# Designing a minibinder for a DjlA N-terminal domain protein

The target is a co-chaperone DjlA N-terminal domain-containing protein from Chitinophagaceae.

Target sequence: MITTGITTKEEAICHLFLHCCYKDGDFKEKELDFVSGLFVALDLHATLNFKEQVVQYRNYKNLITDEHEYLTALVKQINPVHAYALYSYCAEIVLSDARLELLEEKLLQTLGGILDISTDMQQSFTALITQRKAVELEKIF

Starting binder: SRRLKRAMQRIRRRLKRLRRAVERAERRANARRQRDLLYRAEFFSNFFFNEGTDEFDDSVFEFDEELLQIFLRLILKYIRELVEALRQ

Predicted structure:
């Protein structure tokens, strides 16, 4: 229902990443730094007006009452060929400060289920990303 | 708000000049990096203007000063890195 204005794969990818950024209530600088690089790498900047997408997401984000239904609709629109990659980018946004809050954990668990990714594989992705962030912070292996 | 408008208009003009420099730069190993930095700076700068125009509009930040400051820091970071990349 609230996703009826999301009609393209590019829009659905954008809104999924925005949702990952907003899950803890505030944009973080590291999340935005990562996401901007990803949007450019995926050529989304060539097809989307990001200001309009942010405004649209903000208008409906508080109306999301069933996150599973919401994420299912986005994933259906994305129709991913590389589900592991999609999950890993979402996990990297969520883990940008090397912390995983309860709501972010539920987001990743729900997304992983929709993408048919095993719990063990999900834990492997998050463990790897967490270690990489720890190395970046501590400057040591 | 008027100081922010003037500051963002100056940044936008600078990005237009940097875009021309990126387009004129010789093909080199860092050409993709220059383009990526430009596009990321433009990505955040464009939030301050109406689509396809130079008409200032910061309404997306009206209740979120922290977000506005994050956008400004990222724009300036990417501009600084792009200027350095163009010198190489």
């Amino acid at each position: 229902m609230i996703t009826t204005g999301i009609t393209t794969k590019e829009e659905a990818i954008c809104h999924l990443f925005l949702h990952c950024c907003y899950k803890d209530g505030d944009f973080k600088e590291k999340e935005l730094d990562f996401v901007s690089g990803l949007f450019v790498a995926l050529d989304l900047h060539a097809t989307l007006n990001f200001k309009e997408q942010v405004v649209q997401y903000r208008n409906y984000k508080n109306l999301i009452t069933d996150e599973h239904e919401y994420l299912t609709a986005l994933v259906k629109q994305i129709n991913p060929v590389h589900a592991y990659a999609l999950y890993s980018y979402c996990a990297e946004i969520v883990l940008s400060d090397a912390r995983l809050e309860l709501l972010e954990e539920k987001l990743l668990q729900t997304l992983g289920g929709i993408l048919d990714i095993s719990t063990d594989m999900q834990q492997s992705f998050t463990a790897l990303i967490t270690q990489r962030k720890a190395v970046e912070l501590e400057k040591i292996f | 708000s008027r100081r922010l408008k003037r500051a963002m208009q100056r940044i936008r003009r600078r990005l237009k000049r940097l875009r021309r420099a990126v387009e004129r730069a010789e093909r080199r190993a860092n050409a993709r990096r220059q383009r990526d930095l430009l596009y990321r700076a433009e990505f955040f700068s464009n939030f301050f203007f109406n689509e396809g125009t130079d008409e200032f509009d910061d309404s997306v930040f009206e209740f979120d000063e922290e977000l506005l400051q994050i956008f400004l820091r990222l724009i300036l970071k990417y501009i600084r890195e792009l200027v350095e990349a163009l010198r190489q």

Every structure and outcome here is a computed prediction, untested by experiment.

## 1. L67M and Y78L

In the binder's fourth helix, Leu67 touches target Phe27, and Tyr78 hydrogen-bonds to target Asp33 and Ser36. Is a candidate with L67M and Y78L predicted to bind more poorly than the starting baseline?

Result: No, about equally, so neither change is kept. Met67 still touches Phe27, while Leu78 loses the hydrogen bonds. New contacts elsewhere, such as binder Phe43 with target His45, may compensate.

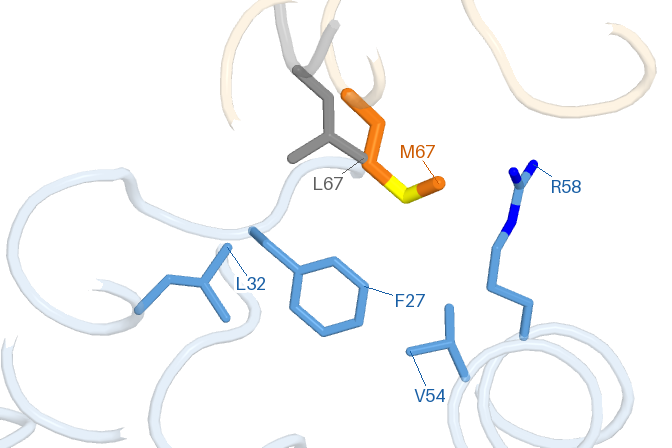
L67M near target Phe27, Leu32, Val54 and Arg58, with the old side chain gray, the new one orange and target residues blue. Throughout, dashed lines are the polar contacts of just the one model drawn; some don't hold up in repeat predictions, and the text doesn't count them.

## 2. Y39R

Tyr39, in the binder's second helix, rests against target Val40 and His45. Is Y39R predicted to enhance affinity, reduce it or leave it alone?

Result: Enhance it, and Y39R joins the baseline. Arg39 touches the same residues, so its own contacts do not explain the gain. Elsewhere, binder Phe43 reaches target His45 and binder Phe63 meets target Val54 and Val55.

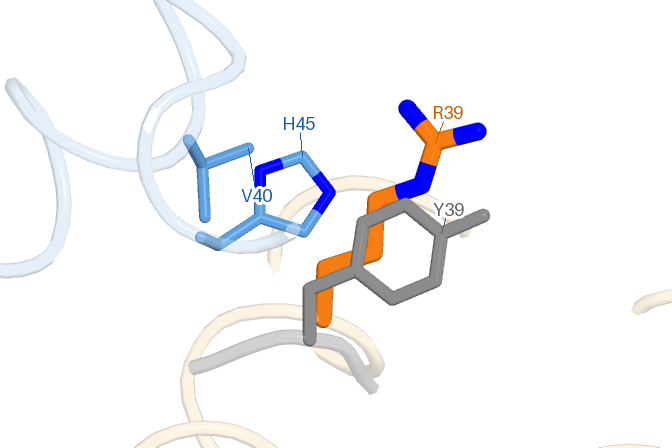
Y39R beside target Val40 and His45.

## 3. F47Y and L74V

Binder Phe47, in helix 2, lies against target Phe50, Lys51 and Val54. Binder Leu74, in helix 4, covers target Glu29, Leu32 and Asp33. Do F47Y and L74V disrupt the modelled association?

Result: Yes, severely, and both are dropped. Tyr47 keeps its partners, but Val74 reaches only Glu29. The shortened side chain is the likelier cause, though the changes are not separated.

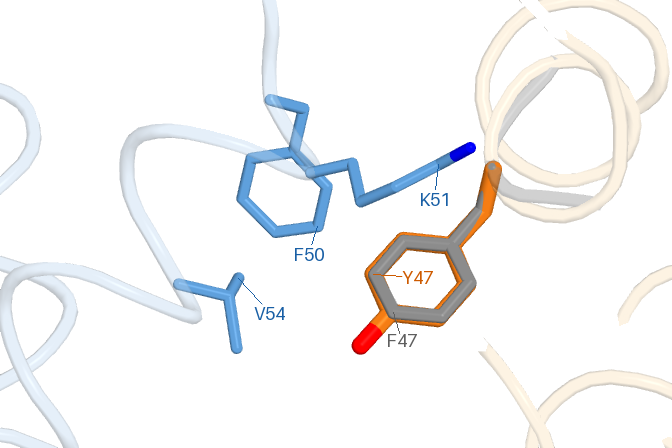
F47Y beside target Phe50, Lys51 and Val54.

## 4. L74R

Binder Leu74 touches the acidic Glu29 and Asp33 of the target as well as its nonpolar Leu32. Would L74R be a predicted step backward?

Result: Yes, a large one. Arg74 forms salt bridges with both acids but loses Leu32, as does binder Phe44. Charge pairing apparently cannot replace hydrophobic contact here, and leucine stays.

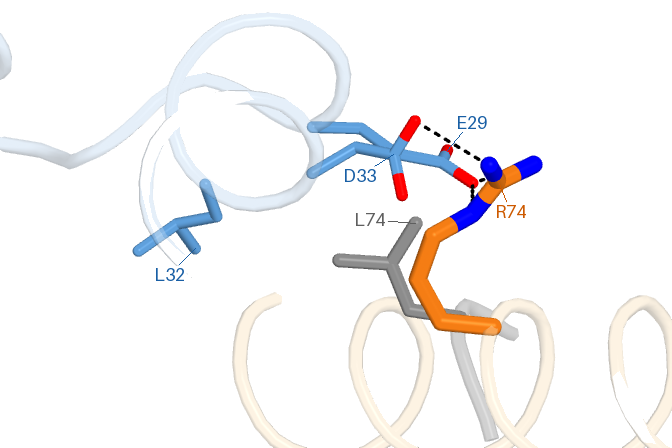
L74R beside target Glu29, Leu32 and Asp33.

## 5. R40N

Binder Arg40, in helix 2, makes a salt bridge to target Asp33, hydrogen-bonds to its backbone and to Ser36, and lies along Gly37 and Val40. Is R40N likely to strengthen predicted binding?

Result: No, it probably weakens it and is discarded. Asn40 only grazes Gly37 and Val40. Being short and neutral, it seems unable to maintain arginine's polar network.

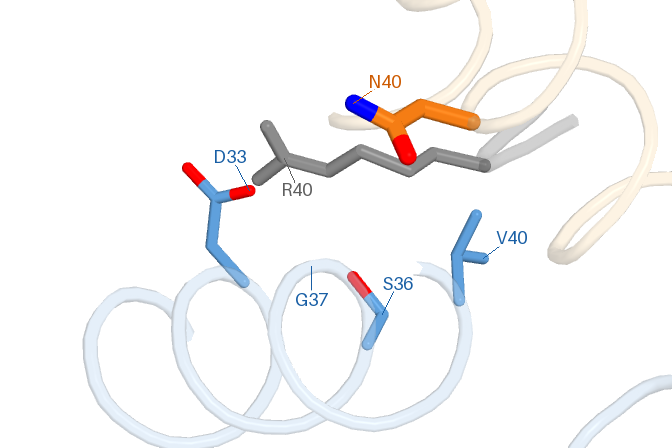
R40N near target Asp33, Ser36, Gly37 and Val40.

## 6. D36G and F44I

In the binder's second helix, Asp36 touches target Val40, and Phe44 sits against target Leu32 and Ser36. Is the candidate with D36G and F44I expected to be a poorer binder than the baseline?

Result: Yes, far poorer, so both are rejected. Gly36 hardly reaches Val40, Ile44 has no lasting contact, and binder Arg40 loses hydrogen bonds. Removing the aromatic ring may leave a gap, and glycine may loosen the helix; either could contribute.

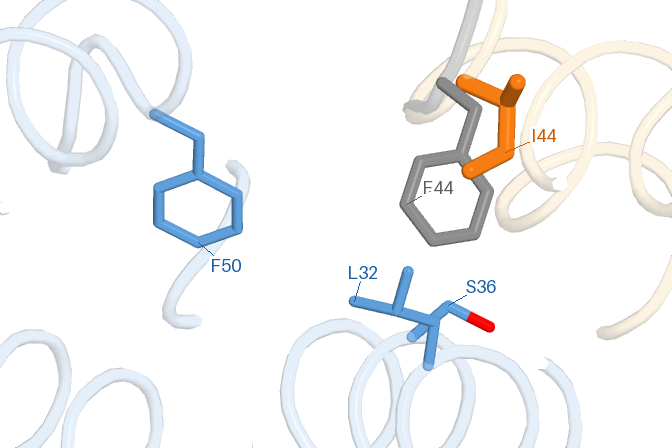
F44I near target Leu32, Ser36 and Phe50.

## 7. A29P

Ala29 lies in a binder loop, with no consistent target contact. Would you class A29P as affinity-enhancing, affinity-reducing or neutral in the prediction?

Result: Affinity-reducing, so alanine stays. Pro29 is also off the interface, yet binder Arg39 loses target His45 and binder Arg40 loses target Ser36. Proline's constrained backbone may shift the helix that follows.

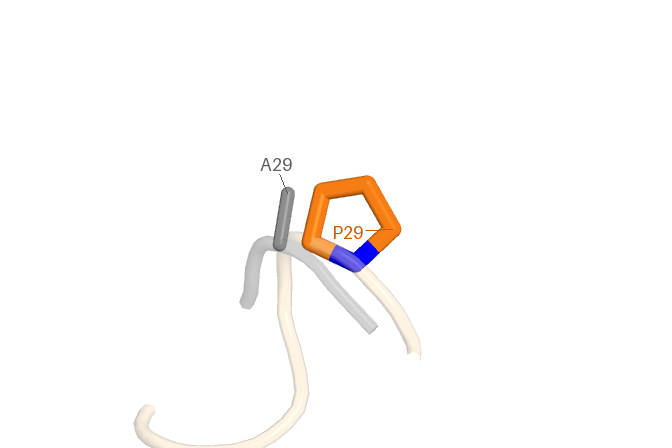
A29P, with no target residue close enough to draw.

## 8. F63N

Phe63, in the binder loop before helix 4, lies across target Val54, Val55 and Arg58. Is F63N predicted to disrupt association?

Result: Yes, association suffers, and the change is dropped. Asn63 makes no steady contact. A small polar amide is presumably a poor cover for the valines and the arginine's hydrocarbon stem.

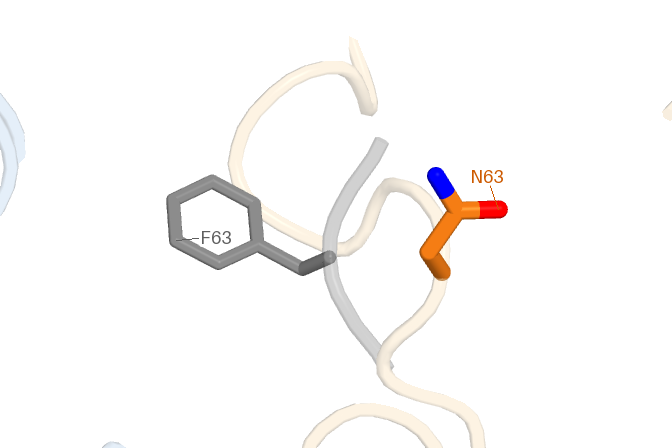
F63N, with the old binder laid onto the new pose and no target residue close enough to draw.

## 9. R39V

The baseline's Arg39 touches target Val40 and His45. Would R39V set this binder back in the prediction?

Result: Yes, modelled binding worsens, and arginine stays. Val39 keeps both partners, but binder Phe63 leaves its patch on the target. The local contacts give no clear cause, though valine's branched side chain generally suits a helix less well.

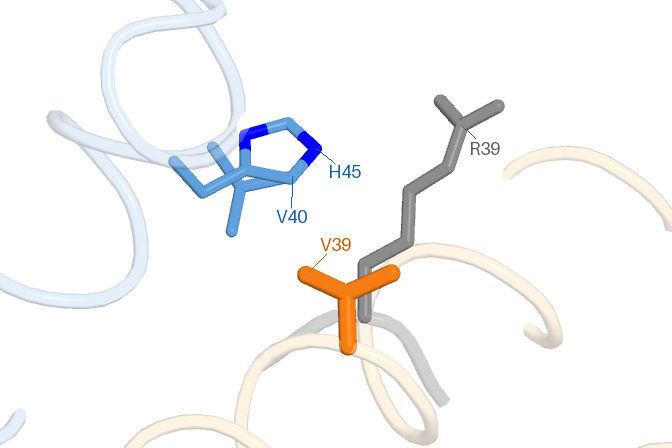
R39V beside target Val40 and His45.

## 10. N50S

Asn50, in the binder loop after helix 2, only brushes target Lys51. Is N50S expected to strengthen binding?

Result: No, it is probably neutral and is not adopted. Ser50 brushes Lys51 just as lightly, suggesting that neither small polar side chain contributes much.

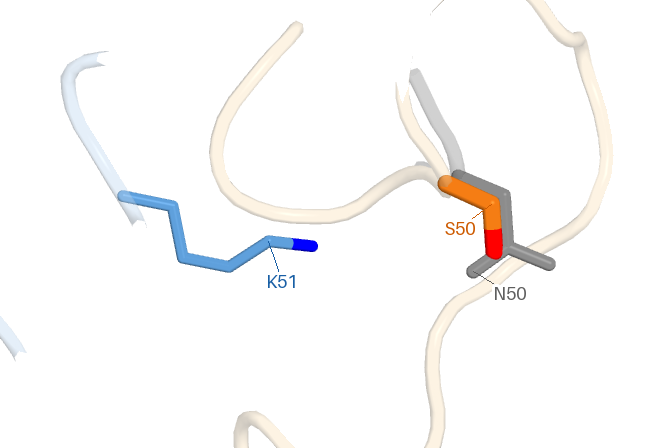
N50S near target Lys51.

## 11. L74S

Binder Leu74 spans target Glu29, Leu32 and Asp33. Is the L74S candidate predicted to bind less well than the baseline?

Result: Yes, much less well, and it is discarded. Ser74 holds none of these contacts, and binder Arg40 loses target Ser36 and Gly37. Serine appears too small and polar to fill leucine's place.

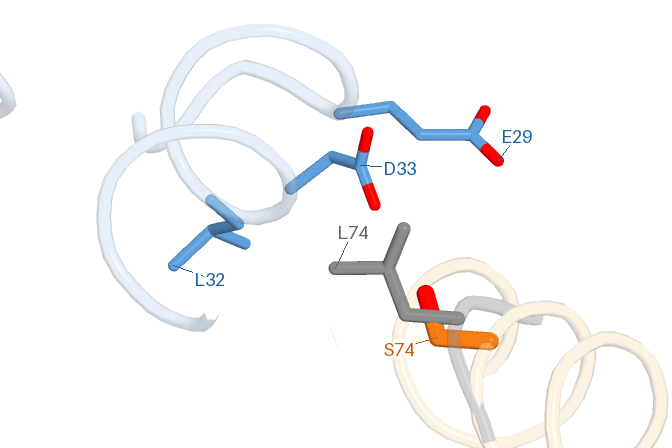
L74S near target Glu29, Leu32 and Asp33.

## 12. R39H and L74K

Binder Arg39 meets target Val40 and His45, while binder Leu74 meets target Glu29, Leu32 and Asp33. How would you categorise the predicted effect of R39H with L74K on affinity?

Result: Strongly affinity-reducing, so neither is kept. His39 adds a hydrogen bond to His45. Lys74 pairs with both acids but misses Leu32, and binder Arg40 loses its bonds to Asp33 and Ser36. The resemblance to L74R points to position 74, without clearing His39.

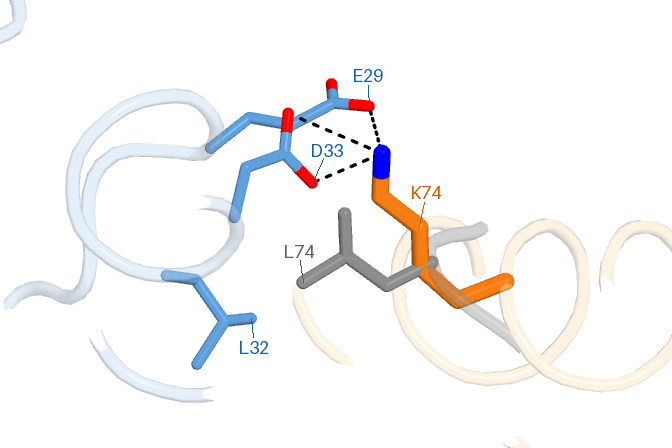
L74K beside target Glu29, Leu32 and Asp33.

## 13. F44S

The ring of binder Phe44 rests on target Leu32 and Ser36. Does F44S disrupt the computed association?

Result: Yes, badly, and it is rejected. No reliable bound arrangement emerges, so the new contacts are unknown. Together with the F44I candidate, this suggests that the large ring anchors the interface.

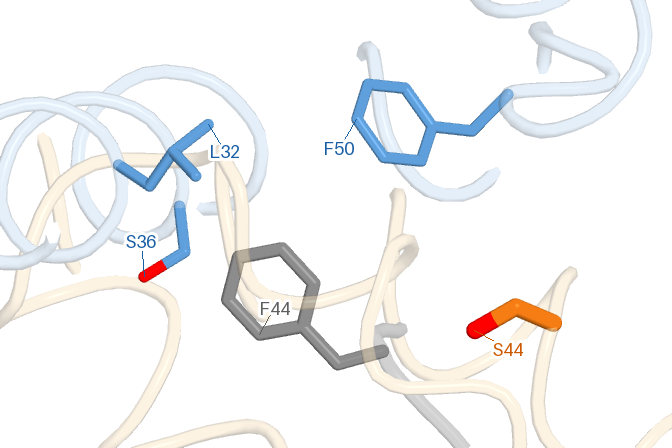
F44S laid onto the earlier design's pose, near target Leu32, Ser36 and Phe50.

## 14. Y78A

Binder Tyr78 leans on target Asp33 and hydrogen-bonds to it and to Ser36. Would Y78A be a step backward for modelled binding?

Result: Yes, binding is predicted to worsen, so tyrosine stays. Ala78 has no stable contact, and binder Phe44 loses target Leu32. Since the earlier candidate with Leu78 held level without these hydrogen bonds, bulk may matter more than the hydroxyl.

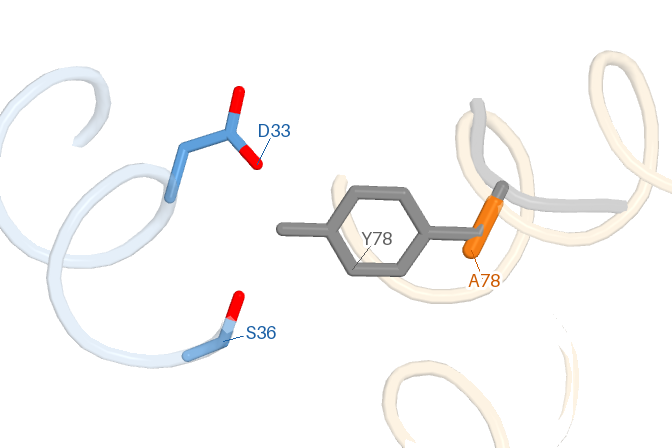
Y78A near target Asp33 and Ser36.

## 15. F71L

In the baseline, Phe71 of helix 4 makes only glancing contact with target Leu32 and Phe50. Is F71L likely to strengthen binding in the prediction?

Result: Yes, likely, and F71L enters the baseline. Leu71 merely grazes Leu32, while binder Phe63 gains target Lys51. The smaller side chain may let its neighbours settle better, but the contacts leave the reason uncertain.

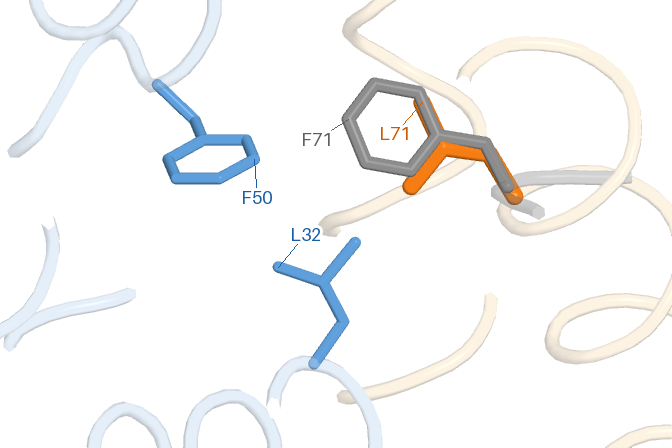
F71L near target Leu32 and Phe50.

## 16. R27G and V83I

Neither Arg27, in a binder loop, nor Val83, in helix 4, stays in contact with the target. Is the candidate with R27G and V83I a poorer predicted binder than the baseline?

Result: No, a better one, and both changes are carried forward. The new residues are also off the interface, so contacts do not explain the gain. An effect on the binder's own fold is possible, and neither change can be credited alone.

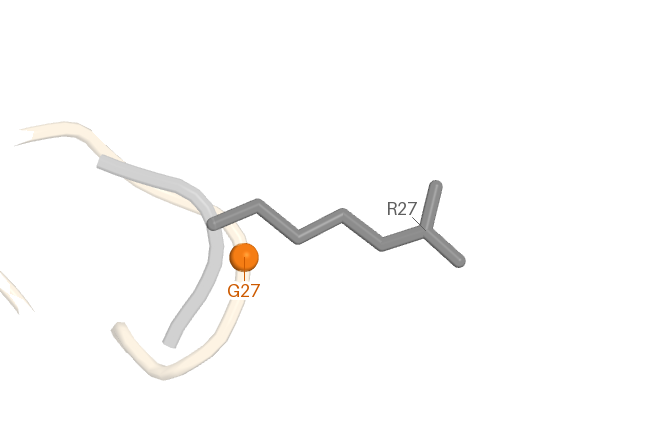
R27G, with no target residue close enough to draw.

## 17. D36W and E62L

Binder Asp36 touches target Val40, while Glu62, in the binder's third helix, has no regular partner on the target. Are D36W and E62L together expected to enhance affinity, reduce it or leave it unchanged?

Result: Reduce it, so both are dropped. Trp36 spreads over target Gly37, Val40 and Ala41, and Leu62 skims target Arg58. However, binder Arg39, Arg40 and Phe44 lose contact with target His45, Ser36 and Phe50, respectively. The bulky ring may nudge helix 2 aside, though Leu62 could share responsibility.

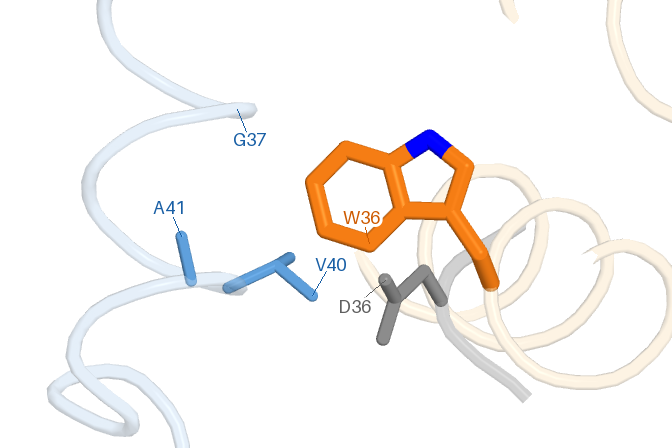
D36W beside target Gly37, Val40 and Ala41.

## 18. R39Y and N50V

Binder Arg39 touches target Val40 and His45, and binder Asn50 now has no persistent target contact. Do R39Y and N50V disrupt the predicted association?

Result: No, it is essentially unaffected, and the baseline stands. Tyr39 keeps the same partners and Val50 finds none. Arginine's earlier advantage may depend on the surrounding sequence, or Val50 may offset its loss.

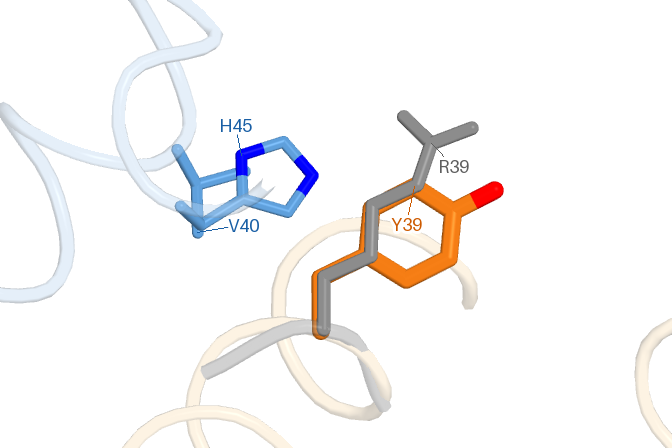
R39Y beside target Val40 and His45.

## The resulting design

The best design carries R27G, Y39R, F71L and V83I. It is predicted to bind far better than the starting binder, with a confidently modelled interface.

Final binder: SRRLKRAMQRIRRRLKRLRRAVERAEGRANARRQRDLLRRAEFFSNFFFNEGTDEFDDSVFEFDEELLQILLRLILKYIRELIEALRQ

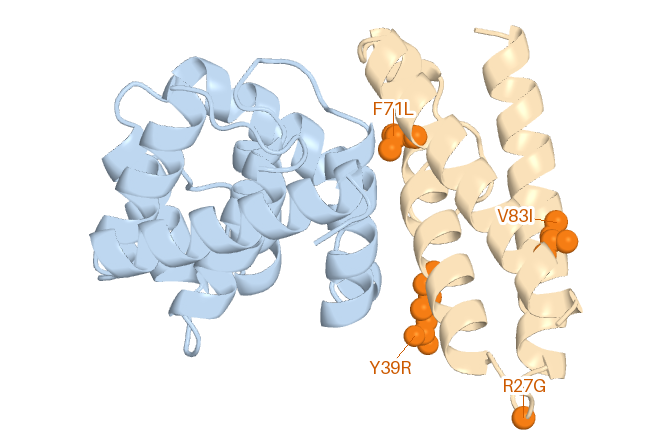
The whole final complex, with the target pale blue, the binder pale orange and side chains that differ from the start as orange spheres.

## What this target wants from a binder

The predictions favor hydrophobic cover around target Leu32, supplied by binder Leu74 and the aromatic ring of Phe44. Binder Phe43 and Phe47 extend that cover over target Phe50, and Phe63 supplies a ring for target Val54, Val55 and Arg58.

Around these, the predictions favor a long, positive Arg40 reaching target Asp33 and Ser36, and a bulky residue at binder position 78. Binder Arg73 and Lys77 pair with target Glu29 and Asp33 throughout the move from starting to final design, though neither is varied. Arginine or tyrosine suits binder position 39, leucine is preferred to phenylalanine at 71, and position 50 appears tolerant.

On the binder, avoid smaller or charged residues at 74, loss of the rings at 44 and 63, asparagine at 40, valine at 39 and proline at 29. Extra salt bridges or added bulk bring no predicted gain in the candidates where they come at the expense of these core contacts.